Q: The target is a pyridoxamine 5'-phosphate oxidase-like domain-containing protein from Enterococcus: MTTVEAFKKIMDEQTEIALATSVEGVPNVRIVSFFYDELKKCLFFSTFRGNEKIIEFQKNSNVAFTTIPTENTNHVRVHYAQVKKSECTVYDVAEQWIKKIPSYEENIKQAGAMLELYEIHFTEAIVILGMSSRQTIQL

The starting binder is a nanobody: QLQLVESGGGLVQAGGSLRLSCTASGSPYGMGWFRQGPGKEREFVAVISVADGSTYYVDSVKGRFTISRDNAKNTLYLQMNSLKSEDTAVYYCAAQTSVRRFFQYWGKGTRVTVSS

Structure prediction before any mutation:
Amino acid sequence: MTTVEAFKKIMDEQTEIALATSVEGVPNVRIVSFFYDELKKCLFFSTFRGNEKIIEFQKNSNVAFTTIPTENTNHVRVHYAQVKKSECTVYDVAEQWIKKIPSYEENIKQAGAMLELYEIHFTEAIVILGMSSRQTIQL
Amino acid sequence: QLQLVESGGGLVQAGGSLRLSCTASGSPYGMGWFRQGPGKEREFVAVISVADGSTYYVDSVKGRFTISRDNAKNTLYLQMNSLKSEDTAVYYCAAQTSVRRFFQYWGKGTRVTVSS
């Protein structure tokens, strides 16, 4: 399995990232659910309108993240990424959300009107496979 | 497993006030109030973030309802002022304990009836 194939498998199978922000050198981090769009080459996540992280993004769009493995240590890290508010709503991408995370259908039904959709764009990722493999890919 | 117990519902005349409470058995990421009126689907009312206390309200209740939380008591409040007949509903406390599902745990609800 190539490093690119491992990247795609991790981004398809893992459902959460730890998303790091920084404002004036002060870091913050939280966990969000996500899906990765191979055609747009970006990661999508949603958050409630008015959430603290949105204010942080507006002040500094530079972010970093790691995916969160559940059964092994395989994960993707991205050091240099840009976050922006999507032109799409959660309703526009609901099919992709539900395909990856079936329970997200209920999230959209309950709270879709209160959610804003965000994109994370990056061109480089580090793929970590177990304890012995760490390789960088260009996207 | 998180448990949520609401209280404070009752009968009130239009223009009156009620305060709802919801006690949680743990420390969720976020808490909120939903309501379901007669013959209607359940709808969002208000949410408060546990982390920073930020709040968001549906437009129909802004300026009339105030959500708050006592972190030491794991208790969520909804102060409802200037009540209207349209506010008649069963009010549900809901909590988020995972980023995967926003409102996973629900109370049994407390009934609010606003008479004209």
């Amino acid at each position: 399995m190539t490093t690119v194939e491992a990247f795609k498998k991790i981004m398809d199978e893992q459902t959460e990232i730890a998303l790091a922000t920084s404002v004036e050198g002060v870091p913050n981090v939280r966990i969000v659910s996500f899906f990765y769009d191979e055609l747009k080459k970006c990661l999508f996540f949603s958050t409630f309108r008015g959430n603290e992280k949105i204010i942080e993004f507006q002040k500094n769009s530079n972010v970093a993240f790691t995916t969160i493995p559940t059964e092994n240590t395989n994960h993707v890290r991205v050091h240099y990424a840009q976050v922006k508010k999507s032109e799409c709503t959660v309703y526009d991408v609901a099919e992709q959300w539900i395909k990856k995370i079936p329970s997200y259908e209920e999230n959209i039904k309950q709270a879709g009107a209160m959610l804003e959709l965000y994109e994370i764009h990056f061109t480089e990722a580090i793929v970590i496979l177990g304890m012995s493999s760490r390789q960088t890919i260009q996207l | 497993q998180l448990q949520l117990v609401e209280s404070g519902g009752g009968l009130v005349q239009a223009g009156g006030s009620l305060r709802l409470s919801c006690t949680a058995s743990g420390s969720p990421y976020g808490m909120g109030w939903f309501r379901q009126g007669p013959g209607k689907e359940r709808e969002f009312v208000a949410v408060i973030s546990v982390a920073d206390g930020s709040t968001y309200y549906v437009d129909s209740v802004k300026g009339r309802f105030t959500i708050s939380r006592d972190n030491a008591k794991n208790t969520l409040y909804l102060q409802m002022n200037s009540l209207k007949s349209e506010d008649t509903a069963v009010y549900y406390c809901a909590a988020q304990t995972s980023v995967r599902r926003f409102f996973q745990y629900w109370g049994k609800g407390t009934r609010v009836t606003v008479s004209s």

A: All structures and binding changes here are computed predictions rather than measurements.

Q: Numbering each chain sequentially, is D52R with Y56W and F103H a binding upgrade over the starting nanobody?

A: No, it's a predicted downgrade, so the start remains the current lead. Neither design can be placed reliably on the target, leaving no contacts to explain why.

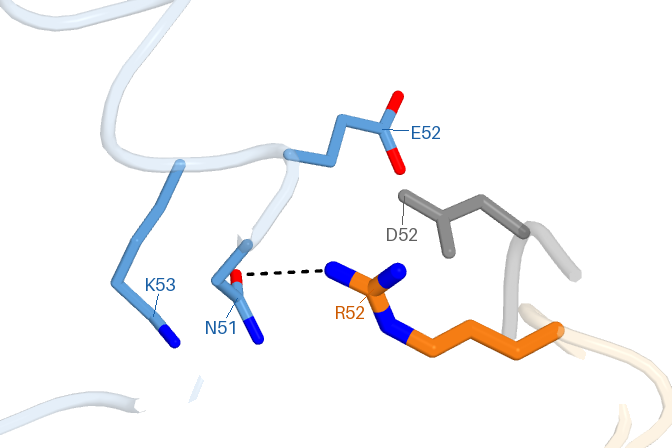
D52R near target Asn51, Glu52 and Lys53, with the old side chain gray, the new one orange and target residues blue. Dashes in these pictures mark polar contacts in a single prediction; the text counts only contacts that most of the models share.

Q: What's the effect of G30R on binding?

A: Positive, as modelled, making this the current lead. The binder now has a defined placement, with its Arg30 against target Phe48. Unlike glycine, arginine has a long side chain to lay against an aromatic ring, which may help it settle.

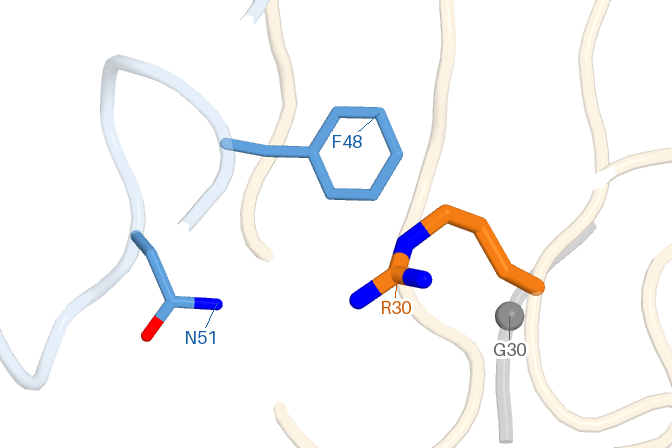
G30R beside target Phe48 and Asn51.

Q: Is the Y56R variant predicted to be the better binder?

A: No, predicted far worse. Binder Tyr56 hydrogen-bonds to target Arg49 and rests against both Arg49 and Met114. With arginine, the placement becomes uncertain, plausibly because the ring is gone and two positive charges would meet.

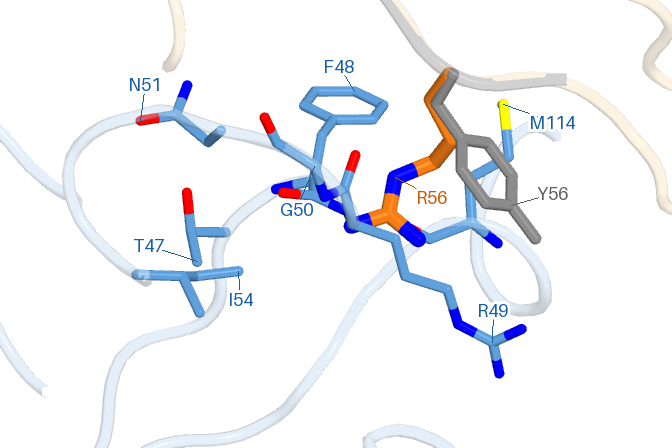
Y56R overlaid on the earlier pose, near target Phe48, Arg49 and Met114.

Q: V99Y, R100Y and F103T together: keep or toss?

A: Toss; predicted binding worsens sharply. In the current lead, Val99 nestles against target Ile31 and Val32. Binder Arg100 makes a salt bridge with target Glu16 and a backbone hydrogen bond to Asn107, while binder Phe103 meets target Gln110. The variant has no dependable fit, and this round can't apportion the blame.

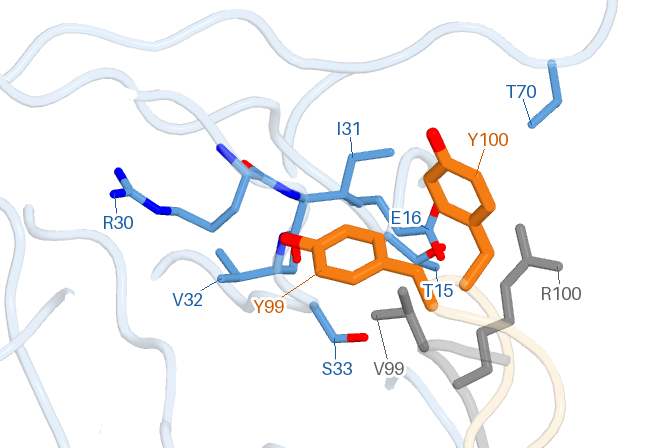
R100Y and V99Y overlaid on the earlier pose, near target Glu16, Ile31 and Val32.

Q: Does combining D52S, R100E and F102Y hurt binding?

A: Yes, badly in the prediction, and no clear binding mode remains. Binder Asp52 only grazes target Glu52, but R100E removes the salt bridge, and F102Y adds a polar hydroxyl to a ring lodged among target Phe48, Asn107, Ala111 and Leu115. That largely hydrophobic site may dislike it, though no mutation is isolated here.

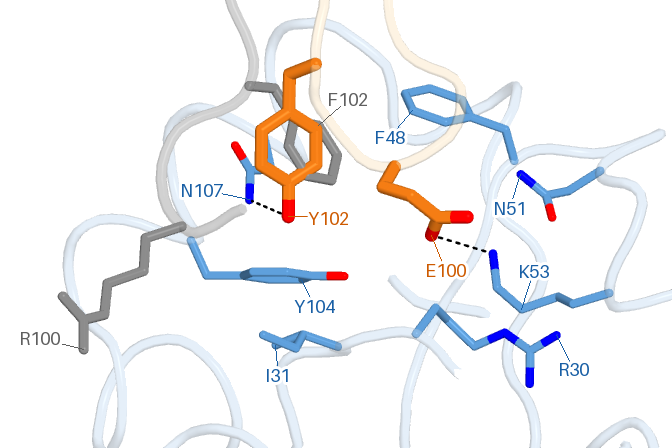
F102Y and R100E with target residues including Phe48, Tyr104 and Asn107.

Q: Is F103T alone a gain-of-affinity mutation?

A: No, it greatly reduces predicted affinity. Binder Phe103 lies against target Gln110 and makes a backbone hydrogen bond to it. Threonine could offer the same backbone, yet the placement turns unreliable, suggesting that the large ring matters.

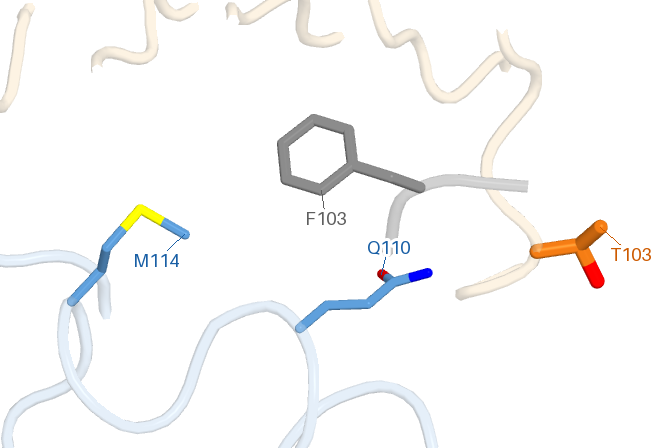
F103T overlaid on the earlier pose, near target Gln110 and Met114.

Q: Is S49E an upgrade over the current lead?

A: Yes, a predicted upgrade, and it joins G30R. Binder Ser49 has no lasting target contact, whereas Glu49 just reaches target Phe48 and Asn51. Binder Tyr56 also gains contact with Phe48, so the benefit may be partly indirect.

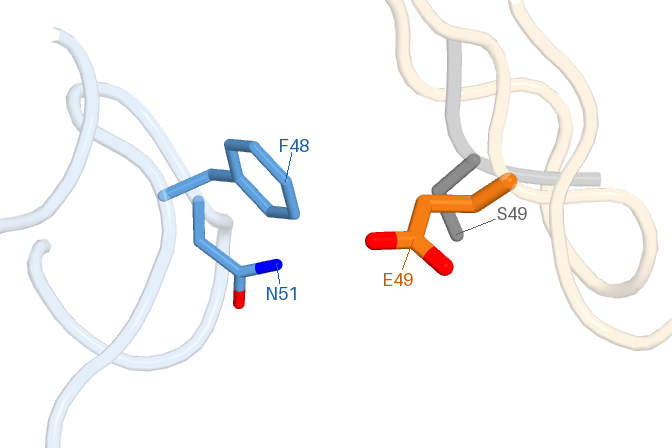
S49E beside target Phe48 and Asn51.

Q: What's the effect of V99M, R100Y and F103N together?

A: Strongly negative, as computed. In the current lead, Arg100 now hydrogen-bonds to target Thr15, leans on Ile101 and retains its backbone bond to Asn107, while binder Val99 and Phe103 keep their partners. Replacing all three leaves no trustworthy placement. Given F103T, losing that ring is a likely contributor.

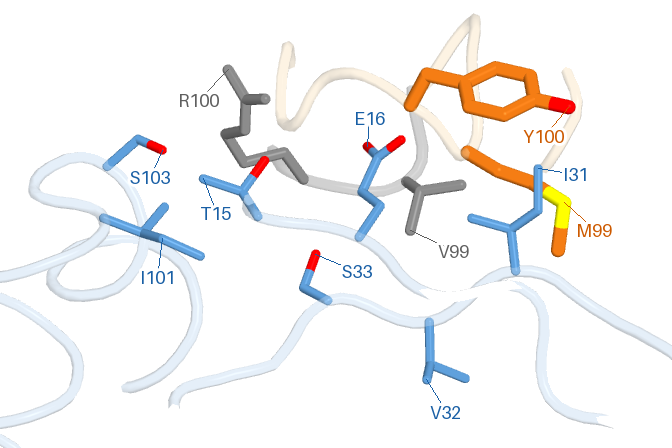
R100Y and V99M overlaid on the earlier pose, near target Thr15, Ile31, Val32 and Ile101.

Q: Is the variant with just R100E added predicted to bind better?

A: Yes, predicted better, and it becomes the current lead. Binder Glu100 keeps the contact with target Ile101 and the backbone bond to Asn107, but loses the bond to Thr15. Positive charge appears dispensable here, although the contacts don't explain the gain.

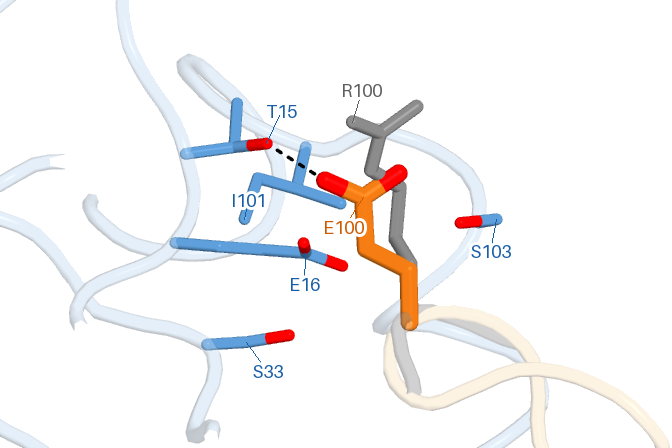
R100E near target Thr15, Glu16 and Ile101.

Q: R101H: keep or toss?

A: Toss; modelled binding worsens. Both side chains sit against target Ser103, and histidine even adds a hydrogen bond to it. The cause is unclear, but an extra bond needn't help, since polar groups give up water to form it.

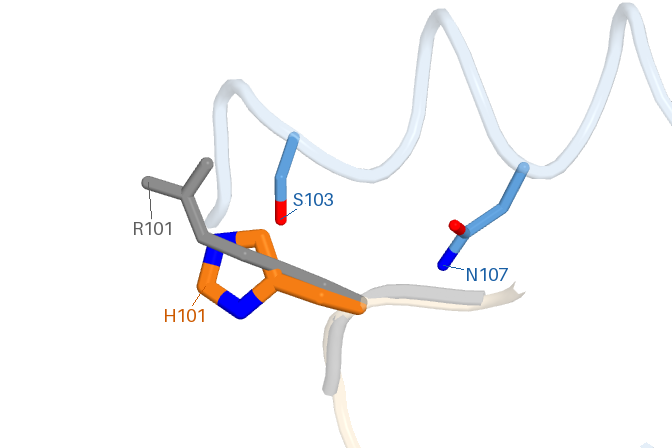
R101H beside target Ser103 and Asn107.

Q: Does S98T hurt binding?

A: No, predicted binding is essentially unchanged, and the current lead keeps Ser98. Neither residue steadily engages the target. Binder Tyr56 loses its packing against target Arg49, apparently at little cost.

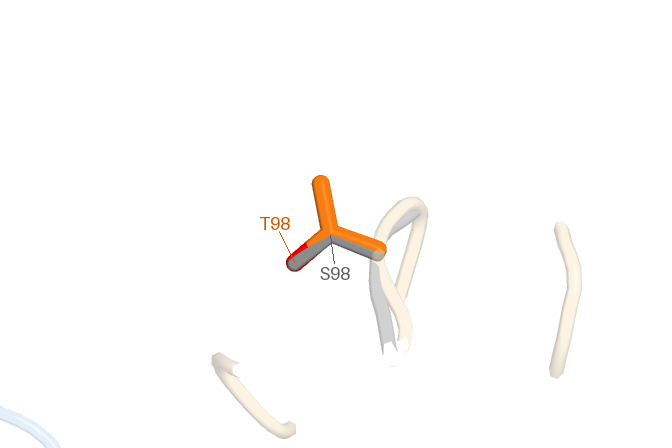
S98T, with no target residue close enough to show.

Q: Is E49M a gain-of-affinity mutation?

A: No, expected affinity falls steeply. Methionine loses glutamate's light touch on target Phe48 and Asn51, and binder Phe44 parts from target Ala111. Glutamate beats both serine and methionine, perhaps by combining reach with charge, but such small contact changes hardly explain so large a drop.

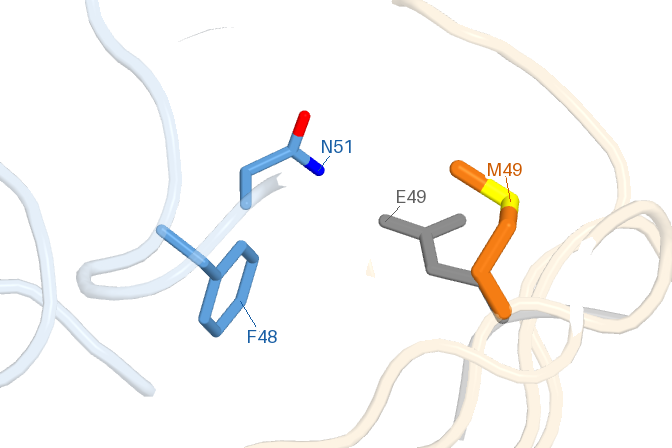
E49M near target Phe48 and Asn51.

Q: Is F102L an upgrade?

A: No, a predicted downgrade. Leucine still touches target Phe48 and Asn107 and keeps the backbone bond, but misses Ala111 and Leu115. Binder Phe44 loses Ala111 too. The larger phenylalanine probably fills this site better.

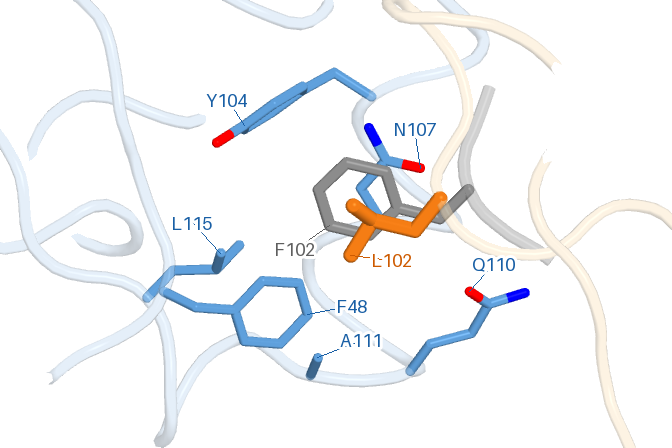
F102L among target Phe48, Asn107, Ala111 and Leu115.

Q: What's the effect of P28S, V50L and R101H together?

A: Strongly negative in the prediction. Binder positions 28 and 50 make no steady target contact before or after. Binder His101 and the Glu100 backbone gain hydrogen bonds to target Ser103, but binder Phe44 loses target Phe48 and Ala111. Removing a rigid proline or enlarging residue 50 might reshape the binding face.

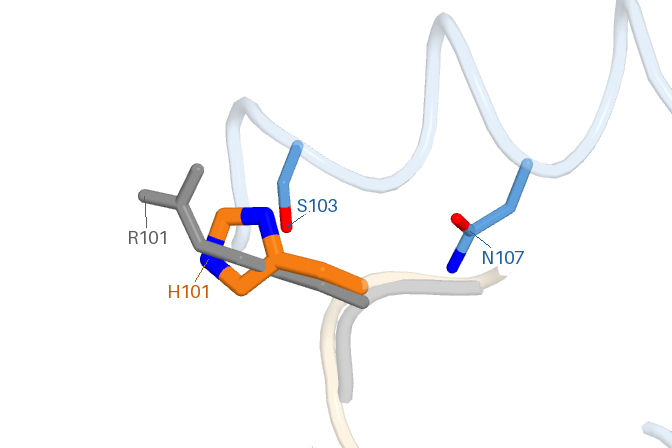
R101H from this triple mutant, beside target Ser103 and Asn107.

Q: Is the variant with V50L, A51D and R101H predicted to be the better binder?

A: No, predicted worse. Binder positions 50 and 51 still lack steady contacts, and His101 rests on target Ser103 as arginine does. Binder Val47 gains target Phe48 while binder Phe44 loses target Ala111, a trade that doesn't clearly explain the decline.

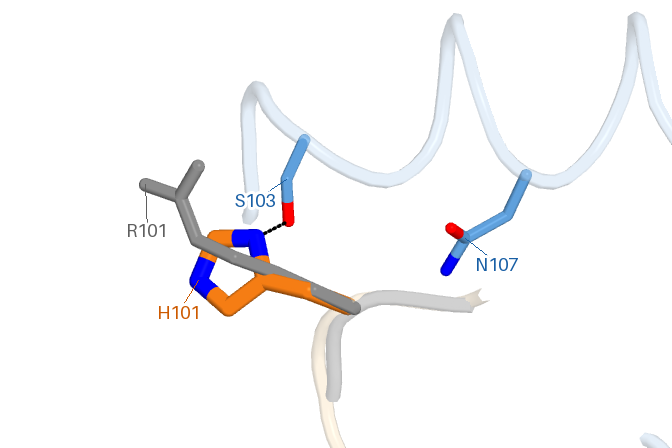
R101H in this combination, near target Ser103 and Asn107.

Q: Q96G: keep or toss?

A: Either; computed binding is about the same, so the current lead stands. Neither residue holds a target contact. Binder Val47 gains target Phe48 as binder Arg30 loses it, and binder Phe44 and Phe102 both leave target Ala111. These shifts may offset one another.

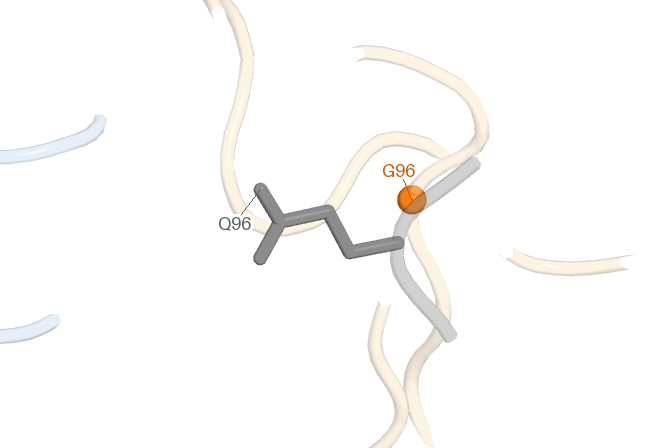
Q96G, with no target residue near enough to draw.

Q: Does combining A51D, Q96G and R101H hurt binding?

A: No, it's predicted to help, and all three are kept. Binder Asp51 newly brushes the target's Arg30, binder Gly96 has no steady contact, and His101 stays against target Ser103. Binder Val47 and Phe102 gain target Phe48 and Tyr104 respectively, and binder Glu100 adds a backbone bond to Ser103. Meanwhile, binder Phe44 and Phe102 lose target Ala111, and binder Phe103 loses its backbone bond to target Gln110.

Alone, R101H is unfavorable and Q96G neutral, while A51D is never tried singly. The mutations may depend on one another, so none earns individual credit.

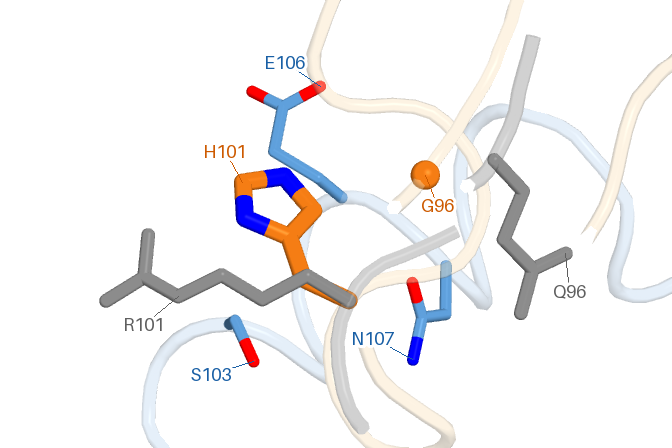
R101H and Q96G, with target Ser103, Glu106 and Asn107.

Q: Which design comes out best overall?

A: That last one, carrying G30R, S49E, A51D, Q96G, R100E and R101H. It is predicted to bind far better than the start, with moderate confidence in its interface.

Its sequence is: QLQLVESGGGLVQAGGSLRLSCTASGSPYRMGWFRQGPGKEREFVAVIEVDDGSTYYVDSVKGRFTISRDNAKNTLYLQMNSLKSEDTAVYYCAAGTSVEHFFQYWGKGTRVTVSS

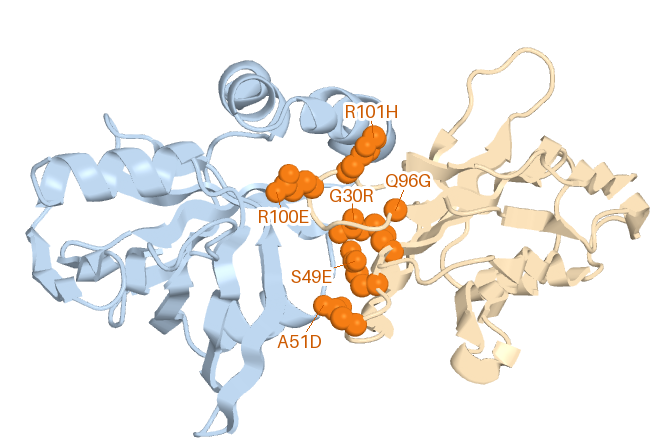
The final complex, with the target pale blue, the binder pale orange and side chains that differ from the start as orange spheres.

Q: What does this target want from a binder?

A: The predictions favor aromatic and hydrophobic side chains around target Phe48 and Met114. Binder Phe44 covers both, with Val47 on the former and Tyr56 and Val58 on the latter. Binder Phe102 fits among target Phe48, Tyr104, Asn107 and Leu115, and binder Phe34 meets target Gln110. Compact binder Val99 lies against target Glu16 and the strand from Ile31 to Ser33.

They also favor backbone hydrogen bonds from binder positions 100 and 102 to target Asn107, arginine over glycine at binder position 30, and glutamate at 49 and 100. Glu100 ends up hydrogen-bonded to target Thr15, despite the like charge of nearby Glu16.

The changes to avoid in the binder, by these predictions, are arginine at 56, leucine at 102, threonine at 103 and methionine at 49. Histidine at 101 is favored only in the company of Asp51 and Gly96.